# Nanobody replacements against a halobacterial output domain

Target, a halobacterial output domain-containing protein from Halomicroarcula: MDDNTDHRKGSKAPTEASQSRFEWKTTESPCAAVVEAVAASIGRDSTDLPPLYATVDPDALTAVLADRPDGSESAVSVSFEYAGVDVTIDSHGGGVVSSTAARRE

Starting nanobody: QVQLQESGGGLVQPGGSLRLSCIASGRTFSLRHMGWFRQVPGKERTFVSGIGLSGGETYYVNSVKGRFTISRDRAKNTVYLQMNSLKPEDTAVYYCAADEKYGVPAYWGQGTQVTVSS

The predicted pose of the binder on its target:
Amino acid sequence: MDDNTDHRKGSKAPTEASQSRFEWKTTESPCAAVVEAVAASIGRDSTDLPPLYATVDPDALTAVLADRPDGSESAVSVSFEYAGVDVTIDSHGGGVVSSTAARRE
Amino acid sequence: QVQLQESGGGLVQPGGSLRLSCIASGRTFSLRHMGWFRQVPGKERTFVSGIGLSGGETYYVNSVKGRFTISRDRAKNTVYLQMNSLKPEDTAVYYCAADEKYGVPAYWGQGTQVTVSS
């Protein structure tokens, strides 16, 4: 073990959020952004992930985030678990992927 | 571009079996997943089963687990759905779907009717 500084906390994994943010163009489908963000967060190729439609309805996700009547700039947020990762994505072009340290990897 | 053609639908009694086929043609080398969805009149199309074309991983909605089996023939660009122990609630138009990325359907077949009735 060559890690000389931070391993001394004991490798017991307390519950802690591990988050990364991603952006998506609100004029495009959010689905690609979700899959790529999750793949990146767990260090896997997107081809190693389950198809999104096996977890959430991609058309419904896109409609909820994109189909607003004129005038509303209020963010709508959707959260779900995909490929073991908690995903939040909003209609303002932002997103967060997070996992608990309880998973160790 | 890709074209999908379903076959194998029909009328069957409860407890019976059917085997659906979906043949993909065109730019099939770009496909990553294929799957089956179904639609009852007046309702949205819903996921039934999917298969990854690289690793062969399979996925099912809970209501069909143990009864339906998805499989593929790589050489023929064909996906099958073996449907056993059919119930009246399985009655629907079954659509083949394929995607090039992420499991977001990009291509659809025209559908094949499955009717489960006495």

Numbering runs sequentially along each chain, without an antibody scheme. All structures and binding outcomes here were computed, and none was measured.

The site comprised the target's helical residues C31, A32, V35, E36, S46, T47, L52, Y53, A54 and P58, and its loop residues P50, P51 and D57. The nanobody initially met it with all three CDRs and with framework residues F37 and F47. Each step altered the template, meaning the best design up to that point.

## 1. G35→Y and G103→L

With G35→Y in CDR1 and G103→L in CDR3, predicted affinity fell steeply. G35 had grazed the target's Y53, while G103 had formed a backbone hydrogen bond with it. The variant had no reliable binding pose. Added bulk may have crowded Y53, but neither replacement was tested alone.

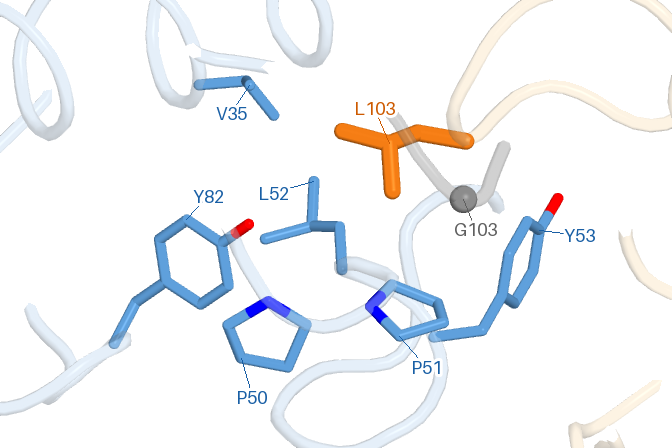
G103→L near the target's V35, L52 and Y53, with the old side chain gray, the new one orange and target residues blue. Dashes in these pictures mark polar contacts in a single prediction; the text follows the consensus of the predictions, so the two can differ.

## 2. P105→Y

P105→Y in CDR3 was predicted to be severely damaging. Proline had rested against the target's Y53, and the tyrosine variant could not be placed with confidence. Proline's compact ring may both fit this spot and hold the loop in shape.

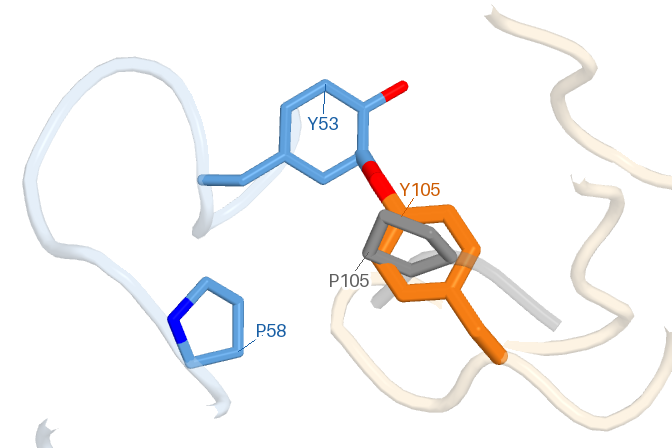
P105→Y beside the target's Y53 and P58.

## 3. G35→R and Y59→L

Pairing G35→R with Y59→L in CDR2 had a large negative predicted effect. Y59 had covered the target's P50, P51 and A54, and G35 had lain at the edge of Y53. No dependable pose emerged. Either losing the ring or introducing a long, charged side chain could have been responsible.

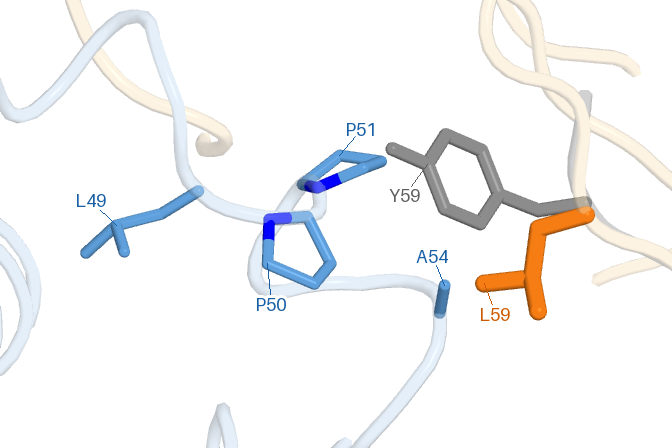
Y59→L, laid onto the earlier design's pose, near the target's P50, P51 and A54.

## 4. Y59→R and Y102→D

Y59→R with Y102→D in CDR3 was computed to be highly unfavorable. Y102 had packed against the target's A32, V35 and E36, hydrogen-bonded to E36 and paired backbones with L52. The variant's placement was uncertain. Both aromatic rings were gone, and aspartate might repel E36, but these effects could not be separated.

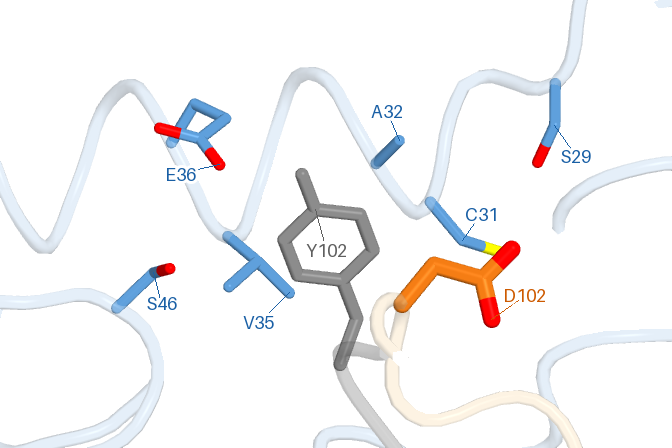
Y102→D near the target's A32, V35 and E36.

## 5. F29→S and R32→Q

Predicted affinity rose with F29→S and R32→Q, both in CDR1. Position 29 had no persistent target contact before or after, and glutamine leaned on the target's T47 as arginine had. The contacts did not explain the gain or assign it to either replacement. Both entered the template.

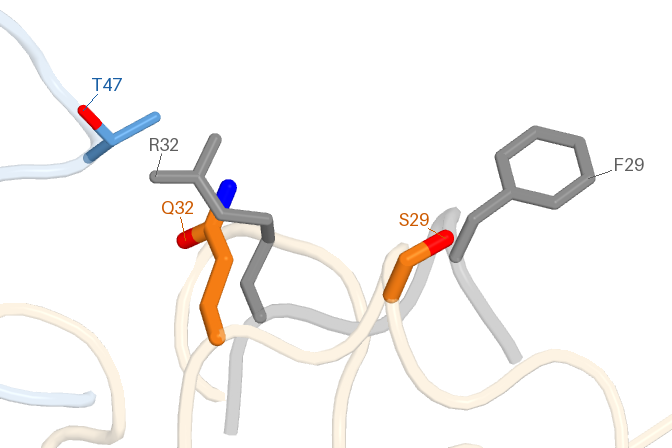
R32→Q and F29→S, with the target's T47.

## 6. Y59→V

The predicted effect of Y59→V was strongly negative. Valine kept contact with the target's A54 but lost P50 and P51. A new hydrogen bond from the nanobody's D99 to the target's Y53 did not compensate. Aromatic faces pack well on proline rings, and valine was probably too short to substitute.

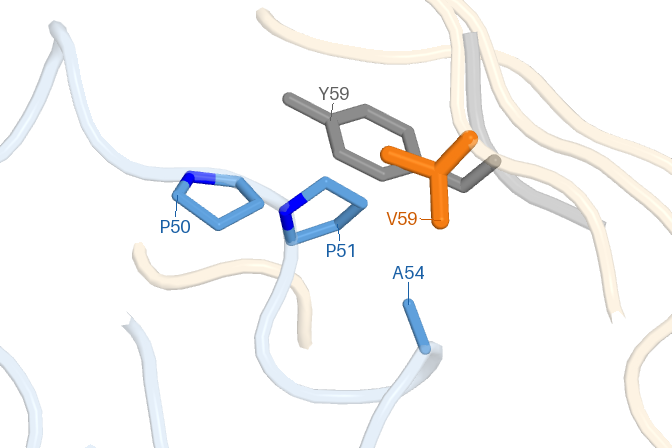
Y59→V opposite the target's P50, P51 and A54.

## 7. Y102→M

Y102→M lowered predicted affinity sharply. Methionine retained the target's A32 and V35 and the backbone bond with L52, and it touched S46. However, both the packing and the hydrogen bond with E36 disappeared, while the nanobody's D99 again bonded to Y53. Hydrophobic contact alone seemed insufficient here.

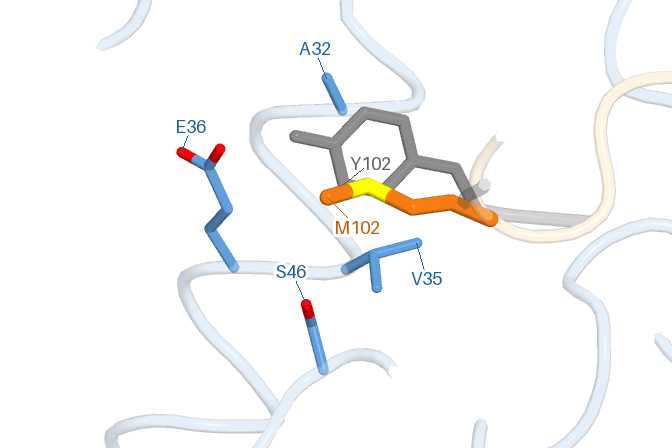
Y102→M among the target's A32, V35, E36 and S46.

## 8. M34→V

M34→V in CDR1 was predicted to be advantageous. Both residues only brushed the target's Y53, so the contacts offered no explanation. This position usually points into a nanobody's core, where a branched valine might steady the strand. The template now carried S29, Q32 and V34.

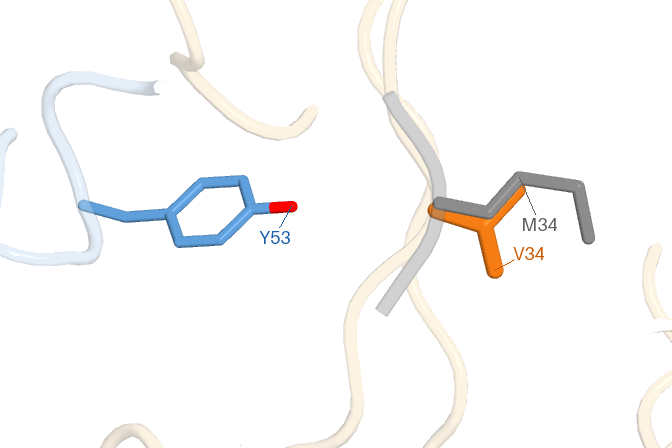
M34→V near the target's Y53.

## 9. Q32→T and V34→Q

Together, Q32→T and V34→Q were computed to be unfavorable. The nanobody's position 32 still met the target's T47, and position 34 still skimmed Y53. Its H33 gained a hydrogen bond to the target's L49 backbone and its D99 gained one to Y53, but Y102 lost its backbone bond with L52. That loss may have outweighed the gains, though which replacement caused it was unresolved.

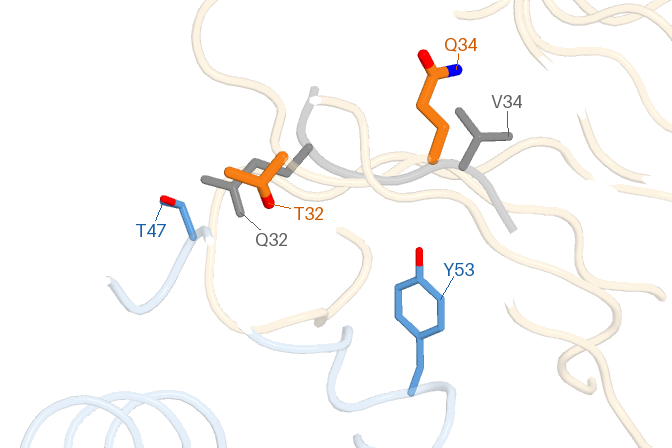
Q32→T and V34→Q, with the target's T47 and Y53.

## 10. Y59→V

On the updated template, Y59→V was predicted to be very damaging. Contact again shrank to the target's A54, leaving P50 and P51 without the tyrosine ring. The nanobody's H33 picked up a hydrogen bond to the target's L49 backbone, which apparently could not replace that packing.

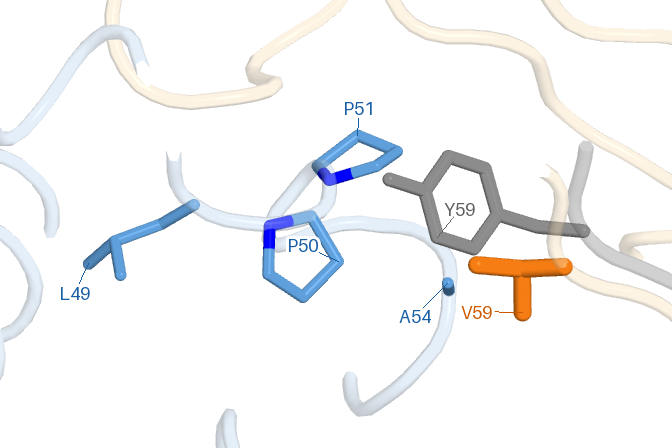
Y59→V near the target's L49, P50, P51 and A54.

## 11. Y102→N

Predicted affinity dropped heavily with Y102→N. Asparagine still touched the target's A32 and V35, but lost E36 and the backbone bond with L52. Although its amide can donate hydrogen bonds, it probably lacked the reach to engage E36.

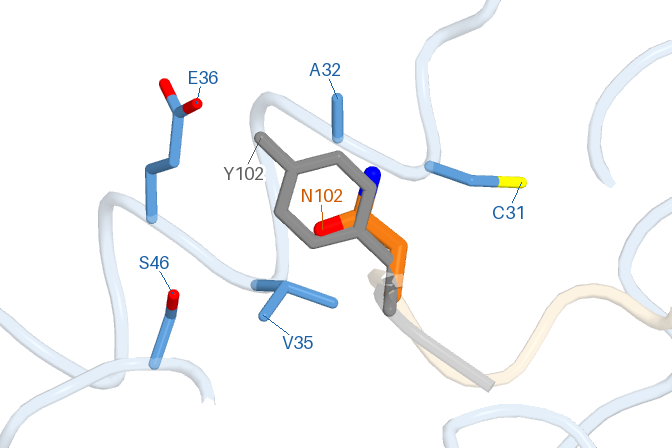
Y102→N near the target's A32, V35 and E36.

## 12. G50→D and Y102→N

G50→D in CDR2, combined with Y102→N, had a strongly negative predicted effect. The nanobody's G50 had been in marginal contact with the target's Y53, and the variant had no trustworthy pose. Y102→N alone had already incurred a large predicted loss, so the aspartate's own cost was unclear.

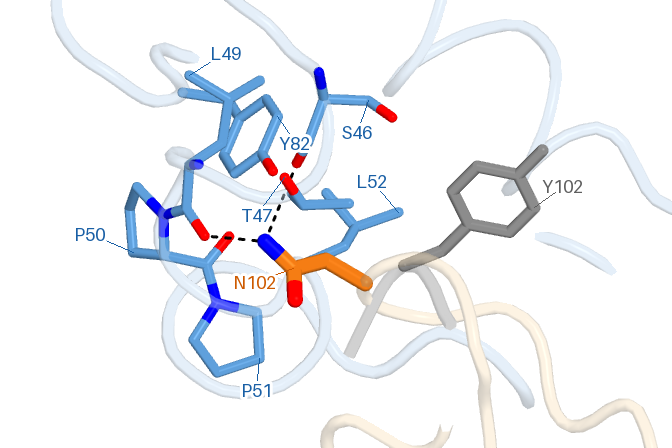
Y102→N with the target's S46, T47, P50, P51 and L52.

## 13. Y102→W

Y102→W was computed to be unfavorable, though less so than the earlier replacements there. Tryptophan kept the target's A32 and V35, the hydrogen bond to E36 and the backbone bond with L52, losing only the packing on E36. An aromatic hydrogen-bond donor seemed to preserve much of tyrosine's role, with a poorer fit.

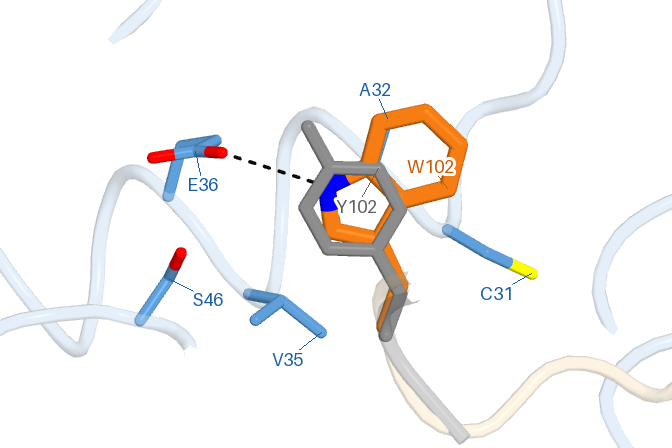
Y102→W beside the target's A32, V35 and E36.

## 14. L31→I

L31→I in CDR1 was predicted to be tolerated, with essentially no change. Neither of these similar side chains held a lasting contact with the target. The template kept leucine.

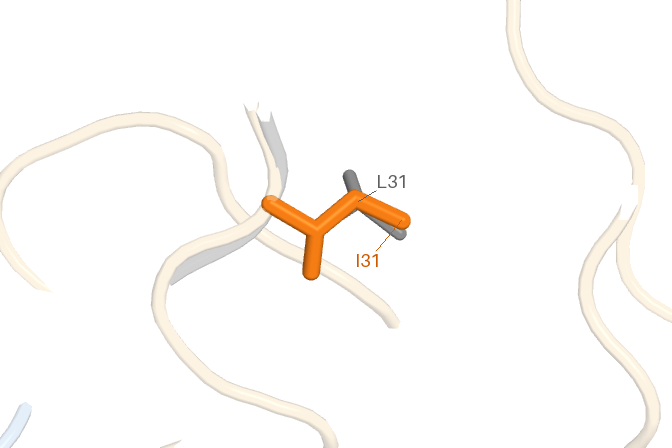
L31→I, with no target residue close enough to draw.

## 15. H33→S

The predicted effect of H33→S in CDR1 was positive. Serine kept histidine's contact with the target's P51 and added a hydrogen bond to Y53, which also gained a bond with the nanobody's V34 backbone. The smaller side chain plausibly let Y53 settle closer to the strand. S33 joined the template.

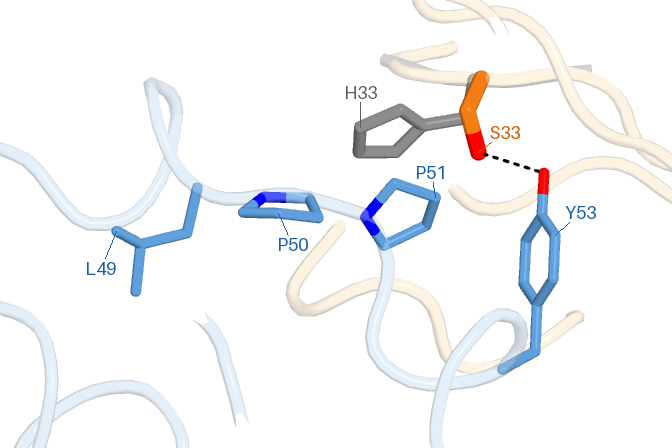
H33→S beside the target's P51 and Y53.

## 16. Y102→V

With Y102→V, predicted affinity fell a long way. No credible pose remained to compare with tyrosine's contacts. Valine has neither a ring to span the target's A32, V35 and E36 nor a side-chain donor for E36, which likely accounted for the loss.

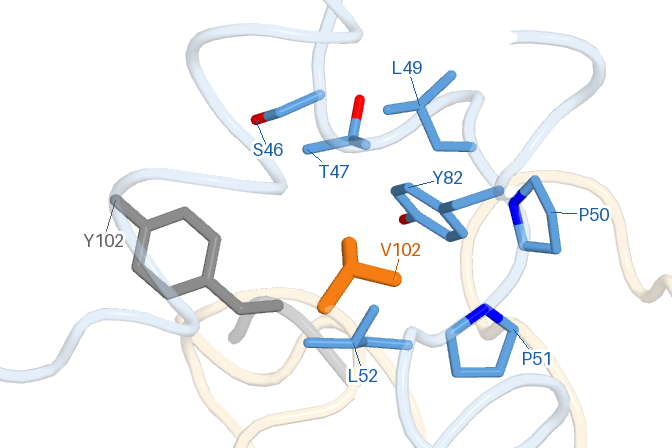
Y102→V with the target's S46, T47, P50, P51 and L52.

## 17. D99→Y

D99→Y in CDR3 was predicted to be highly damaging. Aspartate had only lightly touched the target's Y53, and the variant could not be positioned reliably. A large ring may have intruded on the space Y53 needed or disturbed the loop.

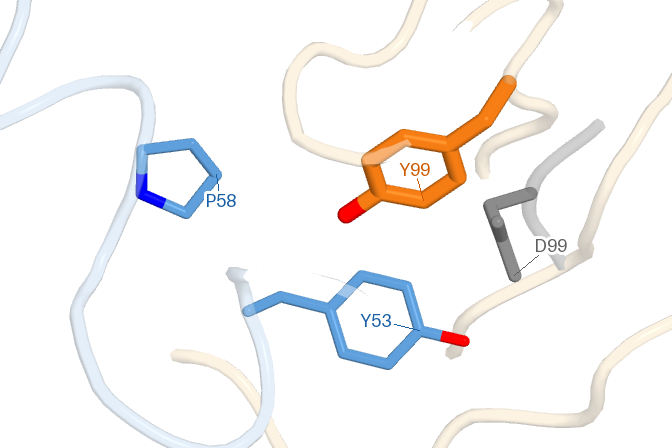
D99→Y near the target's Y53 and P58.

## The final design

The best design came from step 15 and carried F29→S, R32→Q, H33→S and M34→V. Its modelled interface was confident, and its predicted binding was far better than the starting nanobody's.

Final nanobody: QVQLQESGGGLVQPGGSLRLSCIASGRTSSLQSVGWFRQVPGKERTFVSGIGLSGGETYYVNSVKGRFTISRDRAKNTVYLQMNSLKPEDTAVYYCAADEKYGVPAYWGQGTQVTVSS

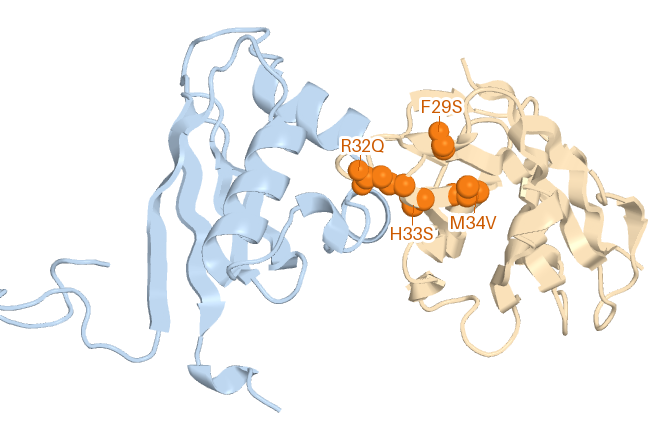
The final complex, with the target pale blue, the nanobody pale orange and side chains differing from the start as orange spheres.

## What the target wants from a binder

The predictions favored a close fit around the target's Y53. The nanobody's F37, F47 and P105 packed against it, while S33 and the backbones of V34, G35 and G103 supplied hydrogen bonds. A small polar side chain at 33 and valine at 34 were preferred. Every variant with a larger residue at 35, 50, 99, 103 or 105 lost a reliable pose, though only 99 and 105 were tested singly.

The predictions also favored two tyrosines on the nanobody: Y59 to cover the target's P50, P51 and A54, and Y102 to pack on A32 and V35 and hydrogen-bond to E36. The nanobody's V104 met the target's C31 and P58, and its Q32 met T47. Its E44 remained near the target's like-charged D57, a pairing that went untested.

Overall, the predictions argued against adding bulk around the target's Y53, replacing either of the nanobody's two anchoring tyrosines, or trading their contacts for new hydrogen bonds elsewhere.